Side-chain changes in a minibinder against a Pseudoxanthomonas protein

The target is the peptidase S12 Pab87-related C-terminal domain-containing protein from Pseudoxanthomas.

Target sequence: MRLPASLLLAATLCALPWHVAAQAAPDQGVLISQDTLDGYTGRYLTPDRLALRVWREGSVLKLQPDGGAPTTLIADSETTFHTSGGAARVEFAFDAADQVSHLLLVQGGATVKALRQQ

Starting binder sequence: MSEEERRARAREAFFSLVPIRNALTMAIRELEEETGLKEEAERAEEAVDRIYRALLAFLNELLNQ

Backbone model:
Amino acid sequence: MRLPASLLLAATLCALPWHVAAQAAPDQGVLISQDTLDGYTGRYLTPDRLALRVWREGSVLKLQPDGGAPTTLIADSETTFHTSGGAARVEFAFDAADQVSHLLLVQGGATVKALRQQ
Amino acid sequence: MSEEERRARAREAFFSLVPIRNALTMAIRELEEETGLKEEAERAEEAVDRIYRALLAFLNELLNQ
Repeated sequence: MRLPASLLLAATLCALPWHVAAQAAPDQGVLISQDTLDGYTGRYLTPDRLALRVWREGSVLKLQPDGGAPTTLIADSETTFHTSGGAARVEFAFDAADQVSHLLLVQGGATVKALRQQ
Repeated sequence: MSEEERRARAREAFFSLVPIRNALTMAIRELEEETGLKEEAERAEEAVDRIYRALLAFLNELLNQ
């Protein structure tokens, strides 16, 4: 009996420790212009129809999965961020018109693509 | 472990639920496609959402203490 590849990936995703690379560096990140951050704001939808909301508060972005608590995104570059606890990374990606089309949420070796809705 | 550290860990635990929910839902849809059992798959996806919401409520309770 062969297990579906999706089930195997799910088990792997749940078990991986993500703390190995954590650093004790200041959690300020790279300074990104507010205009750039405003370009990332909006509602993103995962393939399983879970909404992720992104918005700006001052010089930082916030991320909230539907039903969950908001967290702060700390910039590692113009397009890559990590959560304030370091457990997950977020990368914003662009379409051919240089507009943000989706984000990639990376945690524990898993990547979830969420498409920008608004 | 301090209370602030415990709360930070709880906030980060929320993000582990996102890929878990996605993977379970994708597996259910794959099984639906292979079996044609649409009503069973719909009920399974609803159950996944209920578990997700219950786990979030549990974690939110810890964050609000």

All structures and outcomes here are computed predictions, and no binding has been measured.

Problem. Binder Arg29, in the first helix, hydrogen bonds to the backbone of target Pro47. What happens on mutating arginine 29 to valine?

Solution. The candidate ranks far lower than the starting design, which remains the parent sequence, and it has no reliable placement on the target. Valine cannot supply that hydrogen bond and suits helices less well; either may contribute.

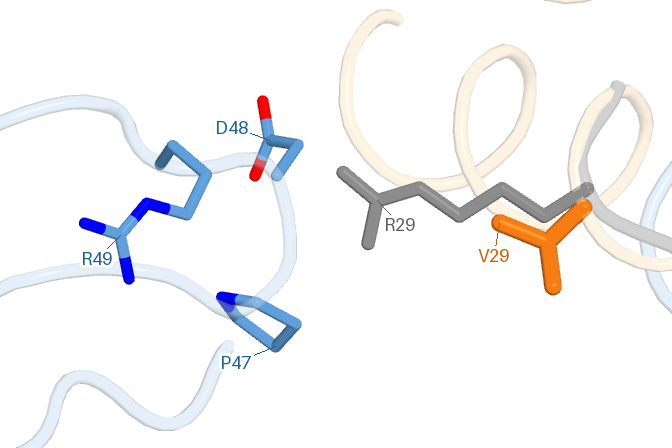
Arginine 29 to valine, overlaid on the parent pose near target Pro47, Asp48 and Arg49, with the old side chain gray, the new one orange and target residues blue. These views use one predicted model apiece and draw its polar contacts as dashes; the text follows the consensus of the predictions, so the two can differ.

Problem. In the binder's second helix, Arg53 forms a salt bridge with target Asp66, and the binder's Leu63 grazes target Ala69. How do arginine 53 to glutamate and leucine 63 to lysine fare together?

Solution. Predicted binding is much weaker, and the bound arrangement is uncertain. Glutamate would probably repel Asp66, though the two mutations cannot be judged separately.

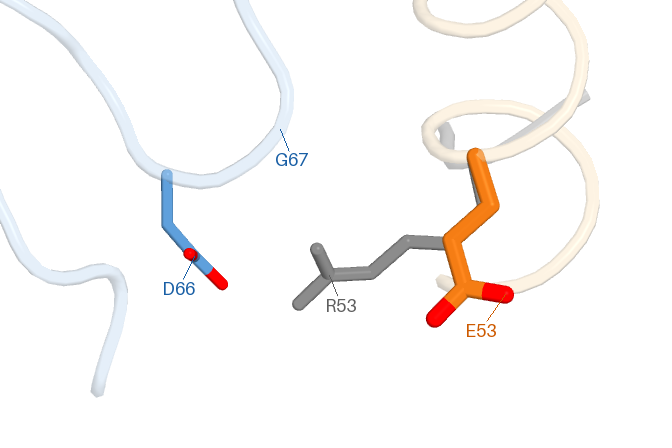
Arginine 53 to glutamate, overlaid on the parent pose near target Asp66 and Gly67.

Problem. Binder Phe14, in the first helix, rests against target loop residues Gly68 and Ala69. What does phenylalanine 14 to tyrosine do?

Solution. It ranks far lower, with no dependable docking. The added hydroxyl, held at the tip of a rigid ring, may find neither room nor a partner beside this loop.

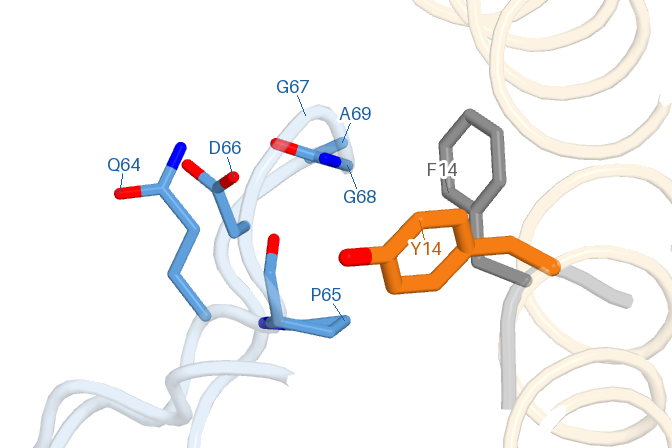
Phenylalanine 14 to tyrosine, overlaid on the parent pose beside target Gln64 through Ala69.

Problem. Binder Arg21, in the first helix, lies against target Asp48 and Leu50, making a salt bridge with Asp48 and a hydrogen bond to its backbone. What follows from arginine 21 to methionine?

Solution. The candidate is predicted to bind much more weakly and cannot be placed with confidence. Methionine is long and flexible like arginine, so the likely loss is the charged, hydrogen-bonding tip.

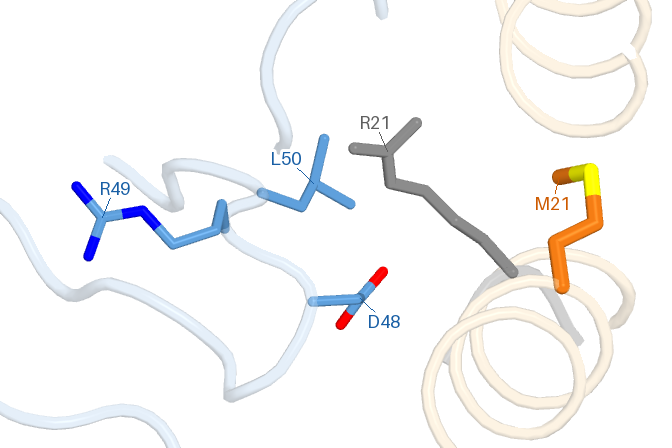
Arginine 21 to methionine, overlaid on the parent pose near target Asp48 and Leu50.

Problem. At the same site beside target Asp48 and Leu50, how does arginine 21 to histidine compare with the parent sequence?

Solution. It ranks lower, and its position on the target is unclear. Histidine is shorter and mostly neutral, which probably makes it a poor substitute in the salt bridge.

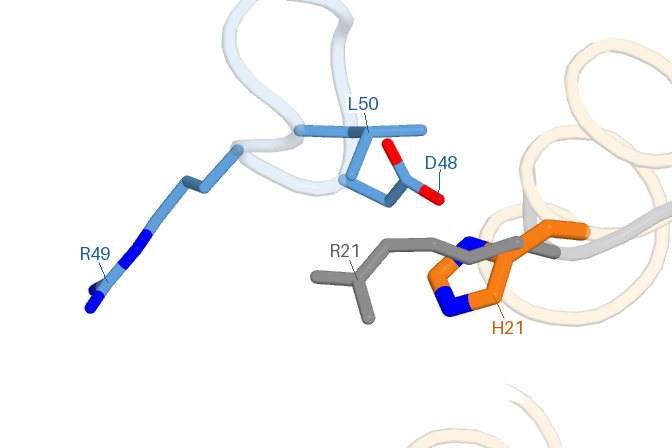
Arginine 21 to histidine, near target Asp48, Arg49 and Leu50.

Problem. Binder Leu56, in the second helix, covers target Gly67 and Gly68. What is the effect of leucine 56 to aspartate?

Solution. Much weaker binding is predicted, with no trustworthy pose. Glycines leave the loop's backbone exposed for close packing, and burying a negative charge there, near target Asp66, is likely costly.

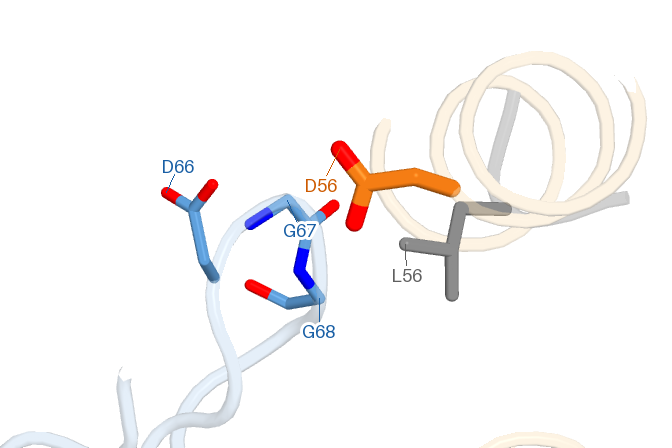
Leucine 56 to aspartate, overlaid on the parent pose near target Asp66, Gly67 and Gly68.

Problem. Binder Asn22, in the first helix, touches target Asp48 and Val112 and hydrogen bonds to Asp48. How does asparagine 22 to leucine fare?

Solution. This candidate ranks higher and becomes the parent sequence. Leu22 touches both residues, adds target Pro47 and hydrogen bonds to Asp48 through its own backbone. Elsewhere, binder Phe15 gains contact with target Ala87 and Leu105, and binder Glu12 bonds to the backbone of target Gly86. A nonpolar side chain probably better suits the surface formed by proline and valine.

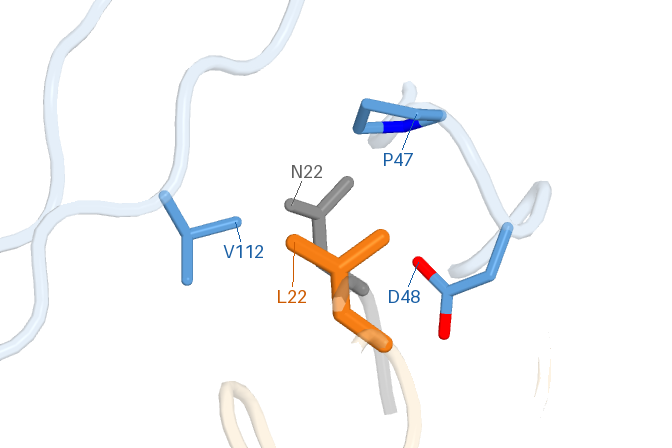
Asparagine 22 to leucine, near target Pro47, Asp48 and Val112.

Problem. Binder Phe14 now contacts target Pro65, Gly68 and Ala69. What does phenylalanine 14 to glutamine do?

Solution. The candidate is predicted to bind much more tightly, so Gln14 joins Leu22 in the parent sequence. It stays against target Pro65 and Ala69 and hydrogen bonds to target Thr71 and the Ala69 backbone, while binder Phe15 loses touch with target Ala87. A flexible amide can apparently reach polar partners that the rigid phenylalanine and tyrosine cannot satisfy.

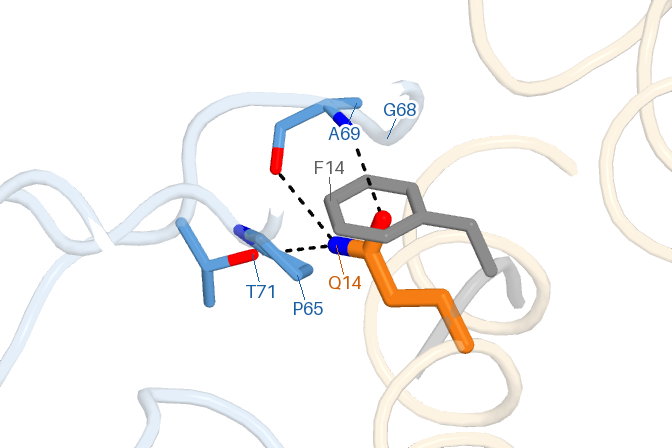
Phenylalanine 14 to glutamine, near target Pro65, Gly68, Ala69 and Thr71.

Problem. Binder Glu34, in the first helix, has no consistent contact with the target. What comes of glutamate 34 to alanine?

Solution. The ranking is essentially unchanged, and the mutation is not kept. Ala34 makes no lasting contact either, suggesting that this position contributes little to the interface.

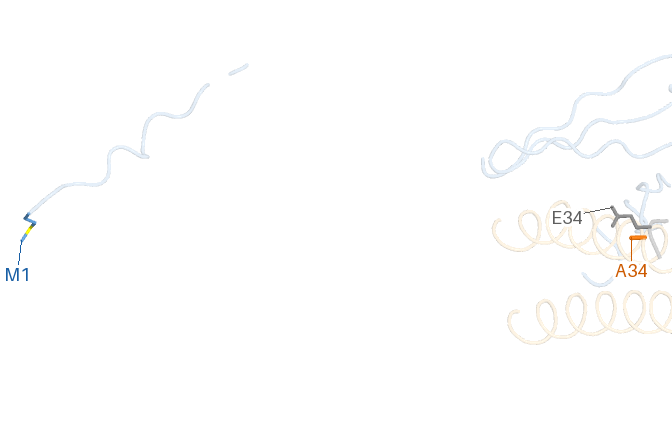
Glutamate 34 to alanine, with target Met1.

Problem. Binder Arg21 still pairs with target Asp48, bonds to its backbone and touches target Leu50. With Gln14 and Leu22 present, how does arginine 21 to histidine fare?

Solution. It is predicted to bind more weakly. His21 touches both residues and hydrogen bonds to Asp48, but the salt bridge is gone, as is binder Glu12's bond to target Gly86. A neutral hydrogen bond seems an incomplete replacement for the charge pair.

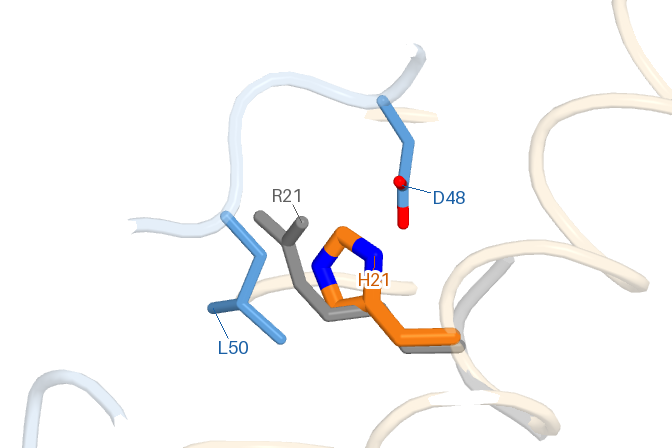
Arginine 21 to histidine near target Asp48 and Leu50, with the parent binder overlaid on the new pose.

Problem. Binder Arg21 engages target Asp48 and Leu50, whereas Glu30, farther along the same helix, has no regular target partner. What do arginine 21 to isoleucine and glutamate 30 to asparagine do together?

Solution. The pair ranks far lower. Ile21 only brushes Asp48, and Asn30 remains unengaged. Binder Leu22 loses its backbone bond to Asp48, although binder Glu12 gains a bond to the backbone of target Ser84. Losing arginine is the likelier cause, given the single mutations at that position.

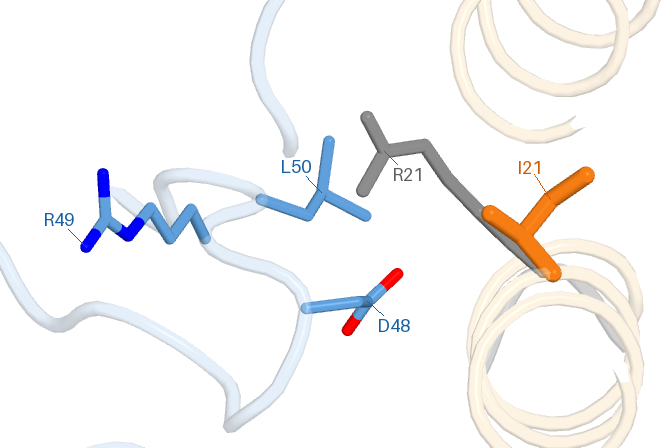
Arginine 21 to isoleucine, near target Asp48, Arg49 and Leu50.

Problem. Binder Leu56 lies over target Gly67 and Gly68. What follows from leucine 56 to phenylalanine?

Solution. Predicted binding weakens. Phe56 keeps both glycine contacts and reaches target Pro65, but binder Pro19 parts from target Val112. The stiff ring may shift how the binder sits, offsetting its extra contact.

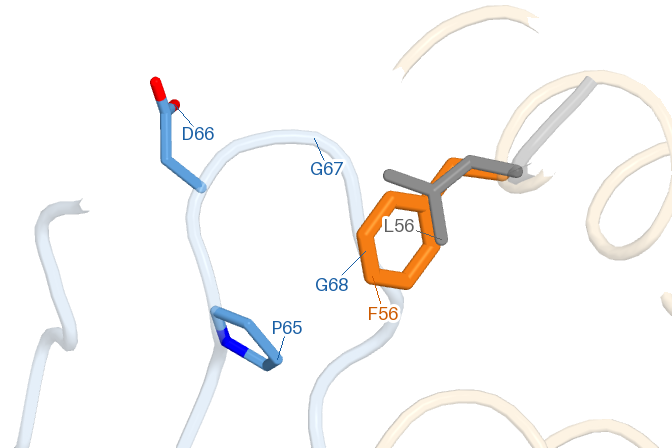
Leucine 56 to phenylalanine, beside target Pro65 through Gly68.

Problem. Binder Val18, in the first helix, sits on target strand residues Leu50, Leu105 and Val112. How does valine 18 to isoleucine compare?

Solution. It ranks about the same, and Val18 stays. Ile18 adds target Pro65 and binder Arg21 settles against target Asp48, while binder Pro19 loses target Val112. This nonpolar patch appears to accept either branched side chain.

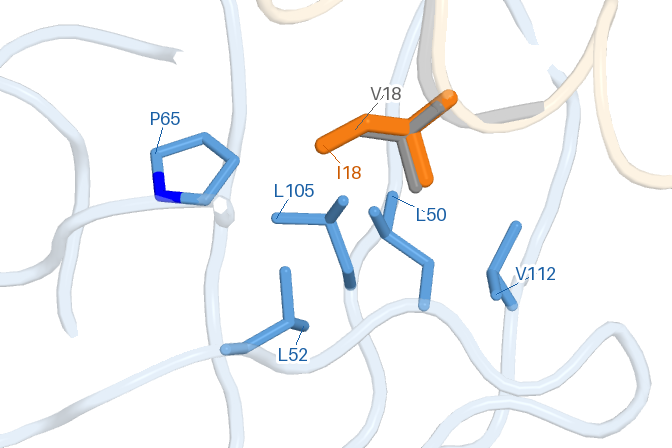
Valine 18 to isoleucine, near target Leu50, Pro65, Leu105 and Val112.

Problem. Binder Phe15, in the first helix, nestles among target Leu63, Pro65, Thr71, Thr83, Ala88 and Leu105, while binder Leu56 covers target Gly67 and Gly68. What happens with phenylalanine 15 to methionine plus leucine 56 to aspartate?

Solution. The candidate ranks far lower and finds no convincing bound position. Methionine may fill the pocket less fully, but Asp56 alone is very damaging in the starting design, so the cost of Met15 is unknown.

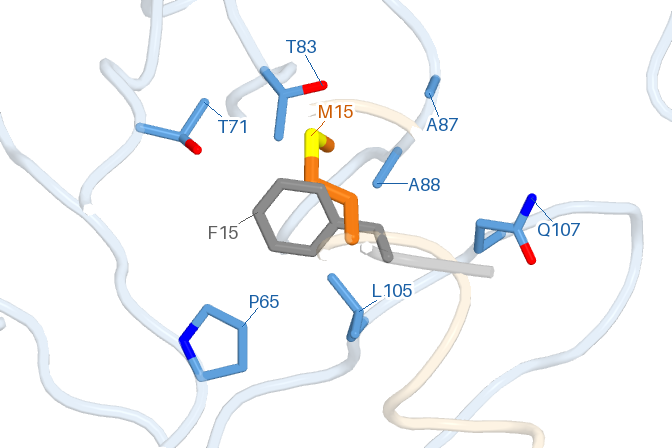
Phenylalanine 15 to methionine, overlaid on the parent pose near target Pro65, Thr71, Thr83 and Leu105.

Problem. Binder Arg21 pairs with target Asp48, and Met26, on the same helix, leans on target Pro47. How do arginine 21 to phenylalanine and methionine 26 to isoleucine fare?

Solution. Binding is predicted to be much weaker. Phe21 scarcely reaches Asp48, and Ile26 has no stable contact. Binder Leu22, Arg29 and Tyr52 lose hydrogen bonds to target Asp48, Pro47 and Asp66, respectively, while binder Asn60 gains one to target Gly67. The hold on the Asp48 loop seems to loosen, and either mutation may contribute.

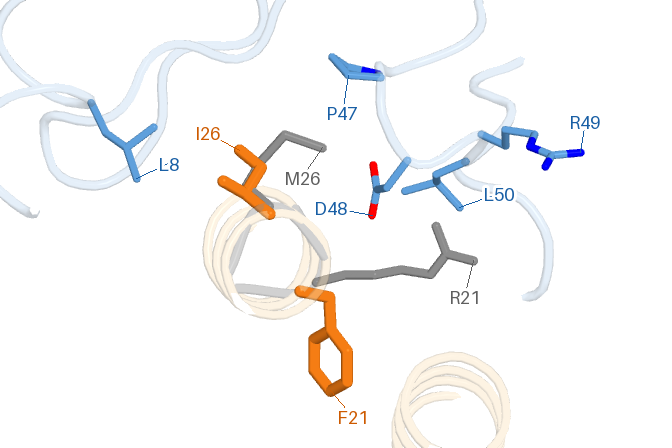
Arginine 21 to phenylalanine and methionine 26 to isoleucine, beside target Pro47 through Leu50.

Problem. Binder Arg11, in the first helix, touches target Ala69, and binder Leu56 rests on target Gly67 and Gly68. What do arginine 11 to glutamine and leucine 56 to methionine do together?

Solution. The candidate ranks higher, and both mutations are kept. Gln11 hydrogen bonds to target Thr71, and Met56 spans target Pro65 and both glycines. Binder Arg21 adds packing against target Asp48 and binder Asn60 bonds to the Gly67 backbone, while binder Glu12 loses its links to target Thr83 and Gly85. Flexible methionine may follow the loop more easily than phenylalanine, but the gain could come from either mutation or both.

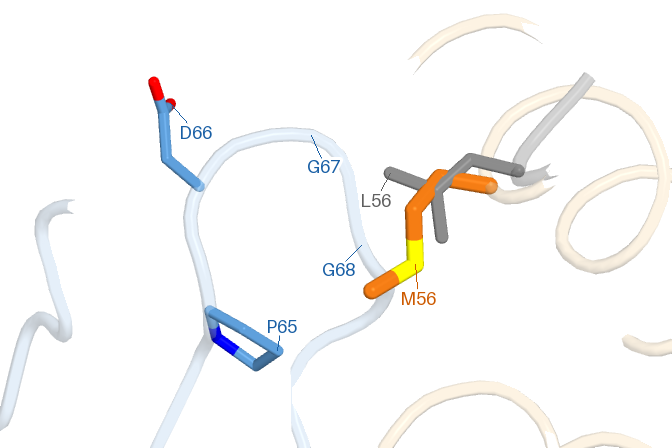
Leucine 56 to methionine, beside target Pro65 through Gly68.

The best design overall carries Gln11, Gln14, Leu22 and Met56, and is predicted to bind much more tightly than the starting design.

Final binder sequence: MSEEERRARAQEAQFSLVPIRLALTMAIRELEEETGLKEEAERAEEAVDRIYRALMAFLNELLNQ

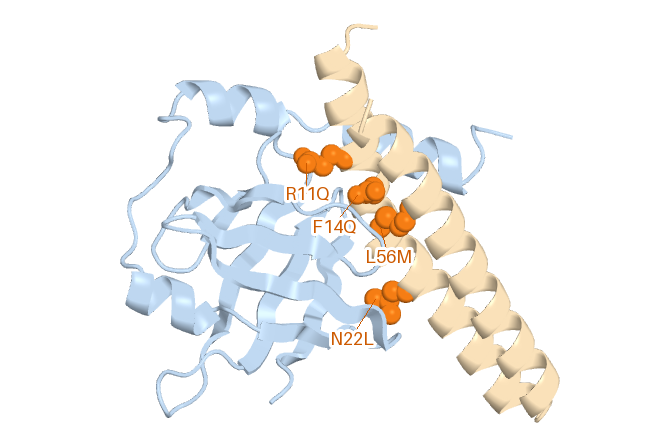
The final complex, with the target pale blue, the binder pale orange and side chains that differ from the start as orange spheres.

The predictions favor a nonpolar center on the binder's first helix: Phe15 in the pocket around target Pro65 and Leu105, valine or isoleucine at position 18, and leucine at 22 against target Pro47 and Val112. Beside it, they favor glutamine at binder position 14, bonding to target Ala69 and Thr71. Binder position 56 does best with a nonpolar, nonaromatic chain over the target's glycines, with methionine favored when accompanied by Gln11.

Arginine at binder position 21, paired with target Asp48, outranks every replacement tried. The predictions also favor keeping binder Arg29 by target Pro47 and Arg53 by target Asp66, though the evidence for binder Arg53 and Phe15 comes only from their contacts and from paired mutations. They disfavor uncharged residues at binder position 21, valine at 29, tyrosine at 14, and aspartate or phenylalanine at 56.